Designing a minibinder against a DUF2971 domain-containing protein

The target is a DUF2971 domain-containing protein from Pseudomonadota.

Target sequence: MWKIYRENSHDLGFVLANLFSQSIDIREFNLWIDRVILQMPIDETPHYVFDLIDFNQGLCHIYKIIGFAPNSDLSEAEKNALTGIAFARNINLYEPDMTKAEALKALEENPHILDRYRLFFPFIEIDQTNVF

Starting binder sequence: MKKISKEELESMGVDPKEFEEALKIARESDDPEEIEEAGLWLIEKALEAKENGVLNGLILLKAIYAAAPPKNRKKLRKILKEFYQELKEAEKQ

Here is the predicted structure of the unmutated complex.
């Protein structure tokens, strides 16, 4: 069961944190939405999930569709680890707020973030030589 | 992931054997005309179920979606969104 509800939003919050940290893109976000639809019963799936099918708008619109602000419950160090994943994927980051070395160090210090990333996005491959 | 049960299919007026055969044809046939006919039959059954309750139509359409090869899912996602919009309107009362 995905934690994607107003009162329990840690999983949606994690996915959005990845999207805003650029460790996943919109296409990969849509693949995750597909996983939610496939894995959850219709009566347990929040209505906004269906509104996010094939989402292709600017990220500033995503909160209007969701209807609340999800809580990732991630520390600043854990969010920096997400930037580390983006660098490990060789993403050309838009306006990064830290160096590749700093972000990869944060990732190394928070290996549970990489584990969770792989669990959420099994359709994404990360070259093992680019992490740790 | 829970597959739709034979009992659920029967409650929607769908013969479980015909449903499974149509899914198999849509996934595995080498004949484009056969694939199209099976896909249309499946969508027609979801539309018929929706006439008896939008939630029923959405349940059946999700089962079709889950069984479909990834290449066929793009069109089905559009239909899913349409069925959901009807459910949302029905819940406004």
């Amino acid at each position: 069961m995905w934690k994607i509800y107003r009162e329990n939003s840690h999983d949606l919050g994690f996915v959005l944190a990845n999207l805003f940290s650029q460790s996943i893109d919109i296409r990969e976000f849509n693949l995750w939405i597909d996983r939610v639809i496939l894995q959850m019963p219709i009566d347990e799936t929040p209505h906004y999930v269906f509104d996010l099918i094939d989402f292709n708008q600017g990220l500033c619109h995503i909160y209007k569709i969701i209807g609340f602000a999800p809580n990732s419950d991630l520390s600043e160090a854990e969010k920096n680890a997400l930037t580390g994943i983006a660098f490990a994927r060789n993403i050309n980051l838009y306006e990064p707020d830290m160096t590749k070395a700093e972000a990869l160090k944060a990732l190394e210090e928070n290996p549970h973030i990489l584990d969770r990333y792989r669990l959420f996005f099994p359709f994404i491959e990360i070259d093992q030589t680019n992490v740790f | 992931m829970k597959k739709i049960s034979k009992e659920e299919l029967e409650s929607m007026g769908v013969d479980p054997k015909e449903f499974e055969e149509a899914l198999k044809i849509a996934r595995e046939s080498d004949d484009p005309e056969e694939i199209e006919e099976a896909g249309l039959w499946l969508i027609e059954k979801a539309l018929e179920a929706k006439e008896n309750g939008v939630l029923n139509g959405l349940i059946l359409l999700k089962a079709i979606y889950a069984a479909a090869p990834p290449k066929n899912r793009k069109k089905l996602r559009k239909i899913l969104k349409e069925f959901y919009q009807e459910l949302k309107e029905a819940e406004k009362q």

All structures and binding effects described here are predicted by computation, and none is measured in a laboratory.

1. Glu21Lys, in the binder's second helix, is predicted to be neutral. Neither the glutamate nor the lysine keeps up a contact with the target, which probably explains why reversing the charge matters so little. The starting design remains the reference, the best design so far, on which each trial builds and against which it is judged.

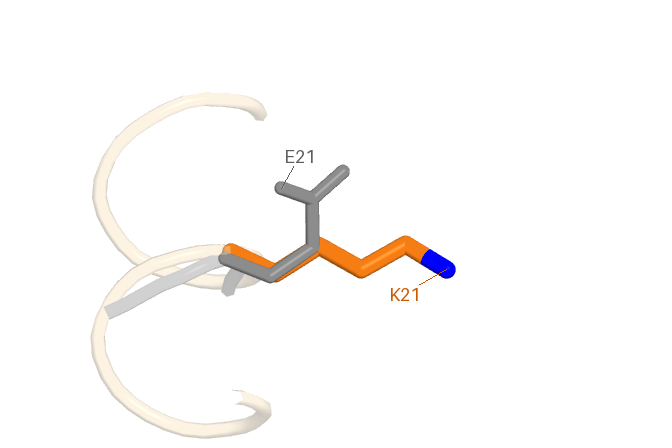
Glu21Lys is shown with the old side chain in gray and the new one in orange; target residues, blue in close-ups, are too distant to appear here. Only one of the repeated predictions is pictured each time, with dashes for its possible hydrogen bonds; the text counts only contacts that most of the models share.

2. Glu91Asp, near the end of the fifth helix, leaves computed binding about the same. The glutamate hydrogen-bonds to target His47, and the aspartate, one carbon shorter, does too. Binder Arg77 also gains packing against target Asp54. Either acid appears able to reach the histidine, and the reference keeps Glu91.

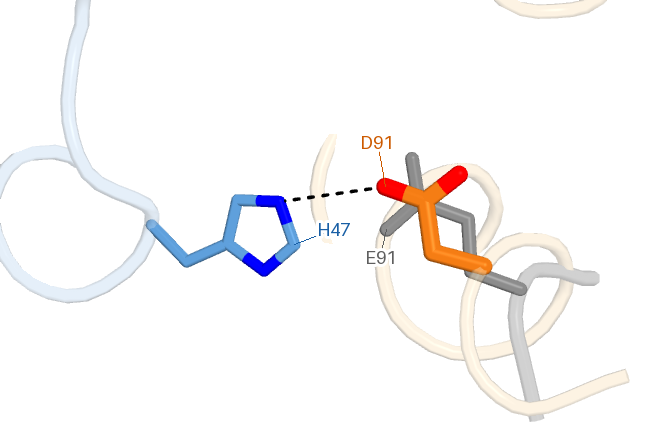
Glu91Asp is shown beside target His47.

3. Lys81Met and Glu91Arg, both in the fifth helix, are together predicted to be deleterious. In the reference, Lys81 lies against target Asp51 and hydrogen-bonds to the backbone of target Ile53, while Glu91 bonds to target His47. The variant cannot be placed reliably on the target, so its contacts are unknown. Methionine lacks lysine's hydrogen-bonding amine and arginine reverses the charge beside the histidine, so either could be responsible.

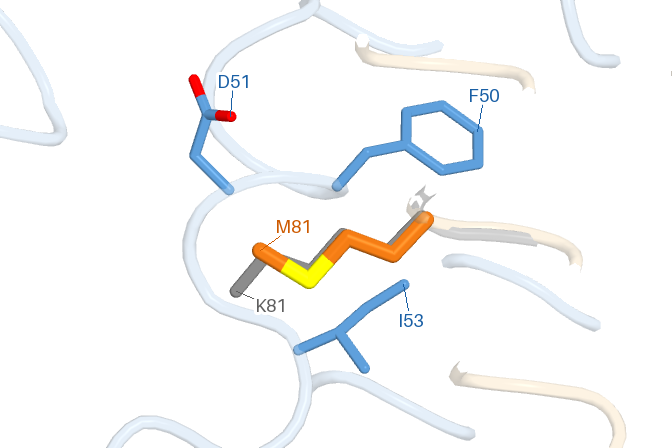
Lys81Met is overlaid on the reference pose, near target Phe50, Asp51 and Ile53.

4. With Tyr65Val, in the fourth helix, computed binding goes down. The tyrosine hydrogen-bonds to target Asp34 and rests against both that residue and target Leu38. No dependable binding geometry emerges for the variant. Valine is short and has no hydroxyl, so it plausibly gives up much of the packing along with the bond.

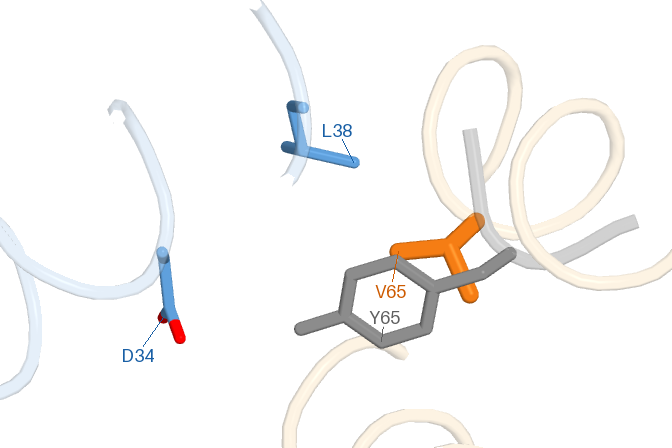
Tyr65Val is shown with target Asp34 and Leu38.

5. A design pairing Tyr65His with Gln85Tyr, in the fifth helix, is expected to be a weaker binder. The mutations replace Tyr65, which bonds to target Asp34, and Gln85, which bonds to target Asp51, and the resulting complex is uncertain. Histidine's smaller, more polar ring may cover target Leu38 less well, but its effect cannot be separated from that of the bulky new residue at position 85.

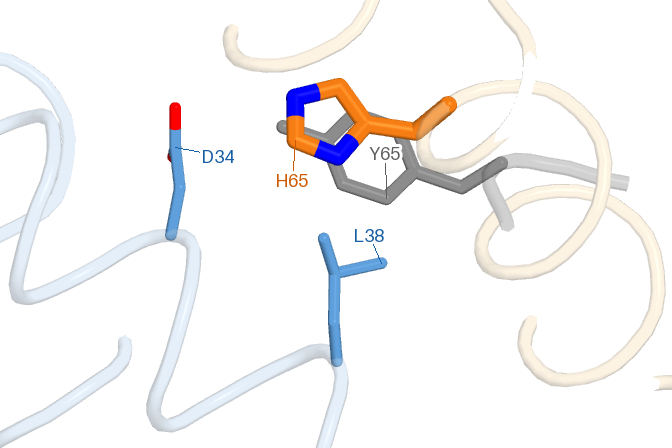
Tyr65His appears next to target Asp34 and Leu38.

6. Tyr65Trp with Lys88Met, in the fifth helix, is predicted to be neutral. Tryptophan loses the hydrogen bond to target Asp34 but spreads over target Asp34, Ile37 and Leu38. Methionine exchanges the lysine's salt bridge with target Asp51 for packing against target His47, and binder Arg77 gains a salt bridge to target Asp34. A large aromatic ring at position 65 may matter more than the hydroxyl, although gains and losses at the two sites could also cancel. Neither mutation is kept.

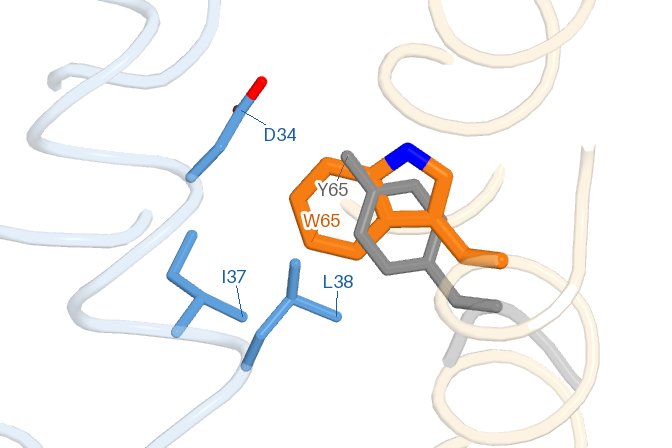
Tyr65Trp is shown among target Asp34, Ile37 and Leu38.

7. Computed binding falls when Pro69Lys, in the loop after the fourth helix, is combined with Tyr84Leu, in the fifth. Pro69 has no lasting contact with the target, whereas Tyr84 hydrogen-bonds to the side chain and backbone of target His47 and presses against target His47 and Phe50. The variant's placement is unresolved. Losing the tyrosine's contacts is one possible cause, and loosening the loop by removing a rigid proline is another.

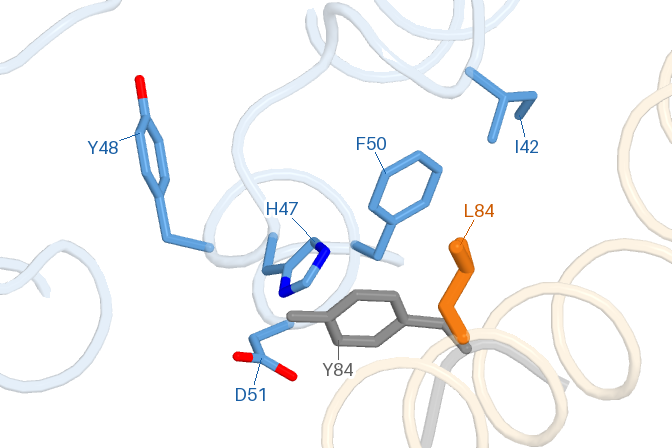
Tyr84Leu is shown with target Ile42, His47, Tyr48, Phe50 and Asp51.

8. Lys62Leu and Ala66Ile, a turn apart in the fourth helix, are predicted to be deleterious as a pair. Lys62 hydrogen-bonds to the backbone of target Ile37 and Met40 while lying along target Leu38 and Ile42, a role suited to a long hydrocarbon chain tipped with an amine. Ala66 only grazes target Leu38. The variant yields no trustworthy complex, but a leucine side chain cannot make those bonds, and isoleucine may crowd the surface beside it.

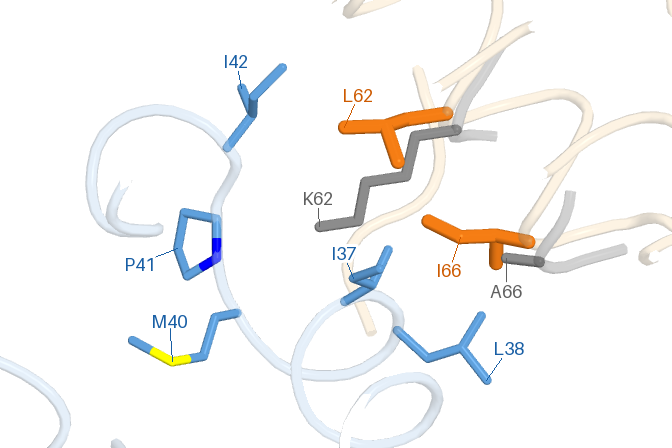
Lys62Leu and Ala66Ile are drawn with target Ile37, Leu38, Met40, Pro41 and Ile42.

9. Combining the loop mutation Pro70Arg with Tyr84Leu lowers computed binding. Like its neighbor, Pro70 does not engage the target consistently, while the leucine again removes the hydroxyl available to target His47. The new contacts cannot be assigned. Suspicion falls on Tyr84Leu because trial 7 shares it, yet both trials also remove a loop proline.

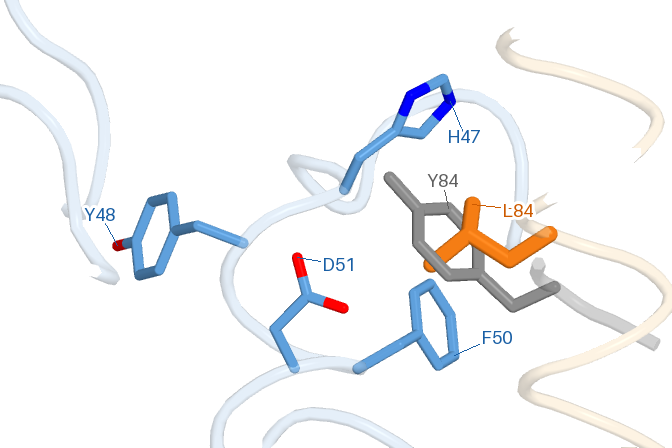
Tyr84Leu appears beside target His47, Tyr48, Phe50 and Asp51.

10. Leu58Ser, in the fourth helix, is expected to give a weaker binder. The leucine sits against target Ile42, and with serine the binder finds no well-defined position on the target. This mutation stands alone, so position 58 matters, probably because a small polar side chain cannot cover the hydrophobic isoleucine.

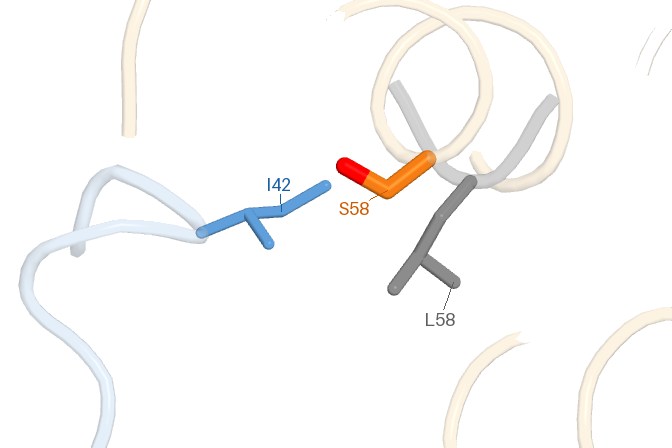
Leu58Ser is superimposed on the reference pose beside target Ile42.

11. With Leu58Val and Lys81Ile together, computed binding goes down. Valine shortens the side chain that meets target Ile42, and isoleucine lacks the amine that can bond to the backbone of target Ile53. Both also branch close to the main chain, which helices tend to disfavor. The modelled complex is too uncertain to show which change matters more.

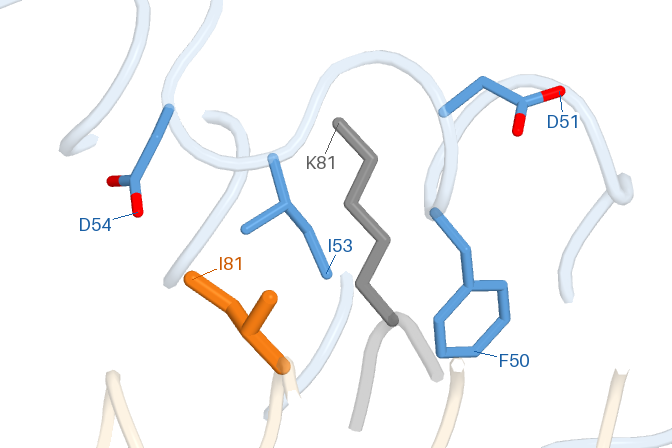
Lys81Ile is laid onto the reference pose, with target Phe50, Asp51, Ile53 and Asp54.

12. Asn56Ala, in the fourth helix, and Ile79Leu, in the fifth, are together predicted to be beneficial. Neither position holds a contact with the target before or after, and binder Tyr84 even loses its bond to the backbone of target His47, so the contacts do not explain the gain. Both new residues favor helices more than those they replace and might steady the fold, though neither can be credited alone. This variant becomes the reference.

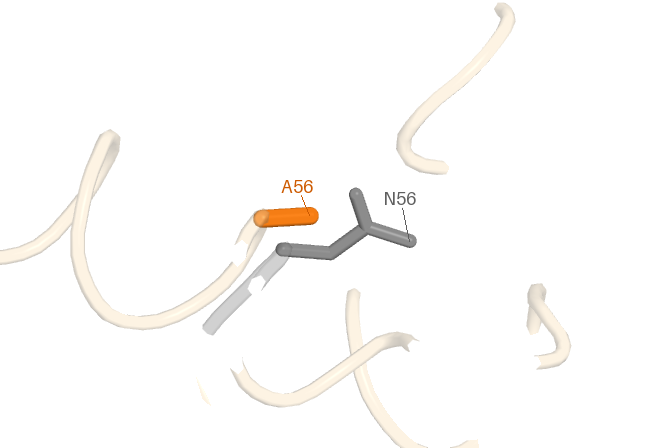
Asn56Ala is shown with no target residue near enough to draw.

13. Adding Glu21Lys and Tyr84Leu to the new reference sends computed binding sharply down. Glu21 has no stable partner on the target, while Tyr84 still bonds to target His47 and leans on both it and target Phe50. No reliable arrangement is found for the variant. Since Glu21Lys alone is predicted to be neutral in the starting design, leucine at position 84 is the likelier cause, in keeping with trials 7 and 9.

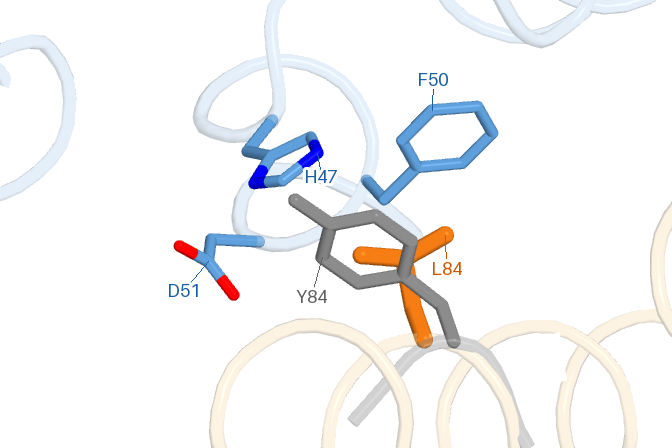
Tyr84Leu is drawn near target His47, Phe50 and Asp51.

14. Tyr84Ala sends computed binding sharply up. Alanine gives up the tyrosine's hydrogen bond and packing with target His47 but still touches target Phe50, and binder Leu87 now settles against the histidine. The tyrosine's bond is therefore dispensable. A methyl group may let the helix seat more snugly, whereas leucine may keep obstructive bulk without the tyrosine's compensating interactions. An unfavorable substitution thus need not mean that the original residue is ideal. Tyr84Ala joins Asn56Ala and Ile79Leu in the reference.

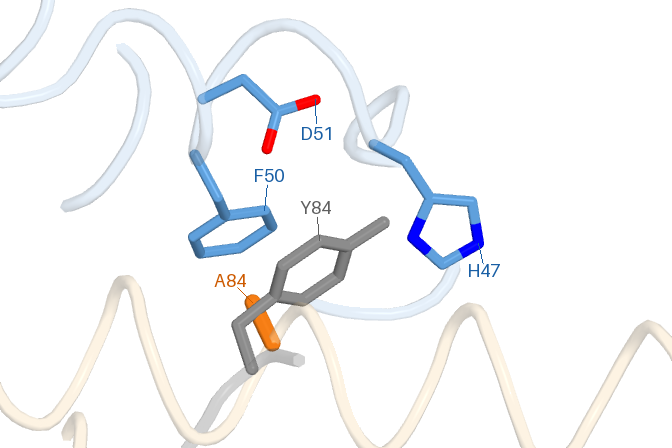
Tyr84Ala is shown with target His47, Phe50 and Asp51.

15. The Ala84Lys variant is expected to be a weaker binder. Lysine keeps the contact with target Phe50, reaches target His47 and hydrogen-bonds to the backbone of target Thr45. Binder Met1 and Leu80 also gain packing, against target Leu38 and Phe50 respectively. However, binder Leu87 leaves target His47, and binder Lys81 loses its bond to the backbone of target Asp51. The longer side chain seems to disturb the seating that alanine allows, at a cost the added contacts do not repay.

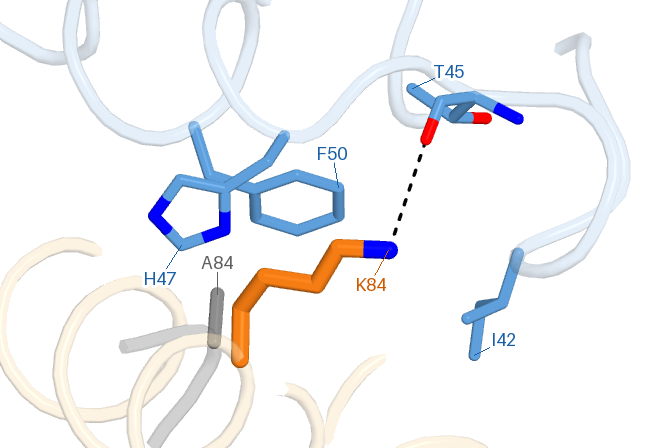
Ala84Lys appears among target Ile42, Thr45, His47 and Phe50.

16. Leu55Val with Leu58Trp, both in the fourth helix, is predicted to be strongly deleterious. In the reference these leucines nestle against target Ile42, but how the variant would dock is unclear. Valine may fall short of the isoleucine, and tryptophan may be too large for the space. Both are hydrophobic, which suggests that shape matters here as well.

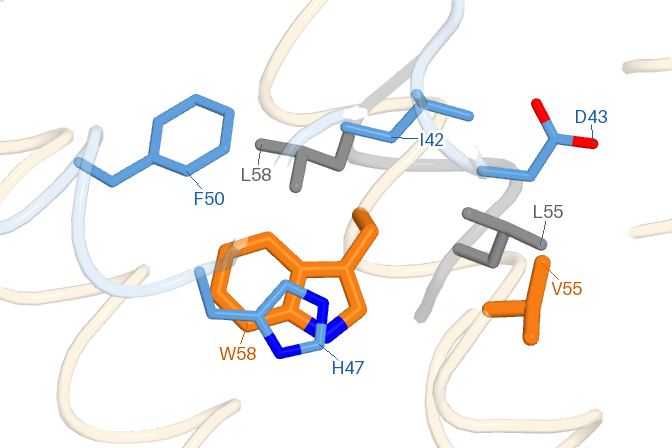
Leu55Val and Leu58Trp are shown with target Ile42, Asp43, His47 and Phe50.

17. Lys81Tyr makes computed binding go down. The reference lysine lies against target Asp51 and Ile53 and hydrogen-bonds to the backbone of each. Tyrosine retains only the packing against Asp51, and binder Leu55 loses touch with target Ile42. A flexible chain ending in an amine probably reaches these backbone groups better than a rigid ring, a reading also consistent with the methionine and isoleucine variants. Lys81 stays.

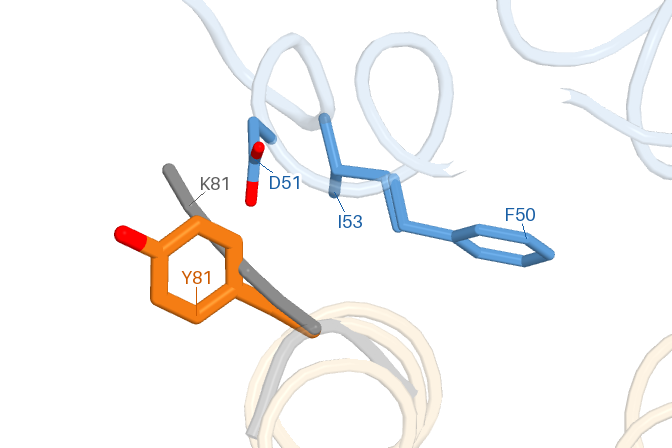
Lys81Tyr is drawn beside target Phe50, Asp51 and Ile53.

The best design overall comes from trial 14. It carries Asn56Ala, Ile79Leu and Tyr84Ala, has a confidently modelled interface, and is expected to be a much stronger binder than the starting design.

Final binder sequence: MKKISKEELESMGVDPKEFEEALKIARESDDPEEIEEAGLWLIEKALEAKENGVLAGLILLKAIYAAAPPKNRKKLRKLLKEFAQELKEAEKQ

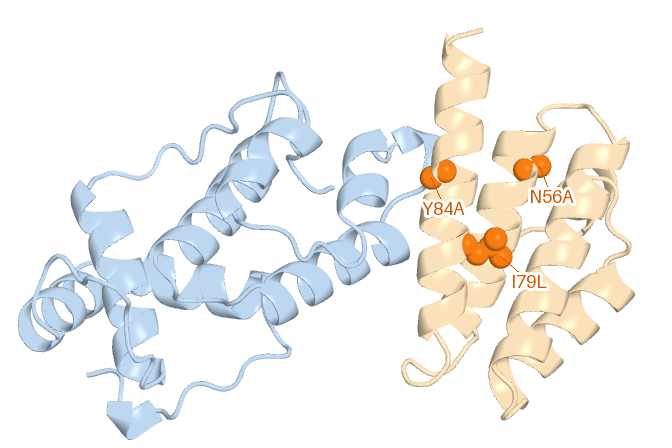
The whole final complex shows the target in pale blue and the binder in pale orange, with side chains that differ from the start as orange spheres.

Against this target, the predictions favor an interface carried by the binder's fourth and fifth helices. On the fourth, medium-sized aliphatic residues, Leu55, Leu58 and Ile59, gather around target Ile42. Binder Lys62 offers a long hydrogen-bond donor to the backbone of target Ile37 and Met40. Position 65 suits a large aromatic ring over target Asp34 and Leu38, either tyrosine or possibly tryptophan.

On the fifth helix, the predictions favor lysine at position 81, bonding to the backbone of target Asp51 and Ile53, and a small alanine at 84, against target Phe50. Binder Leu87 and Lys88 then rest on target His47, while an acid at 91 hydrogen-bonds to it. Binder Arg73 and Arg77 form salt bridges with target Asp34 and Asp54 respectively, although these arginines, like Ile59 and Leu87, are never varied. Outside the contact surface, binder Ala56 and Leu79 are favored as a pair.

Single mutations argue against serine at binder position 58, valine at 65, tyrosine at 81 and lysine at 84. Combined mutations repeatedly cast doubt on leucine at 84 and, less directly, on resizing the leucines at 55 and 58 or replacing Lys62 or Lys81 with nonpolar residues. Overall, the predictions favor keeping the lysines that reach the target's backbone and fitting each hydrophobic contact to the space available, even when that calls for a smaller side chain.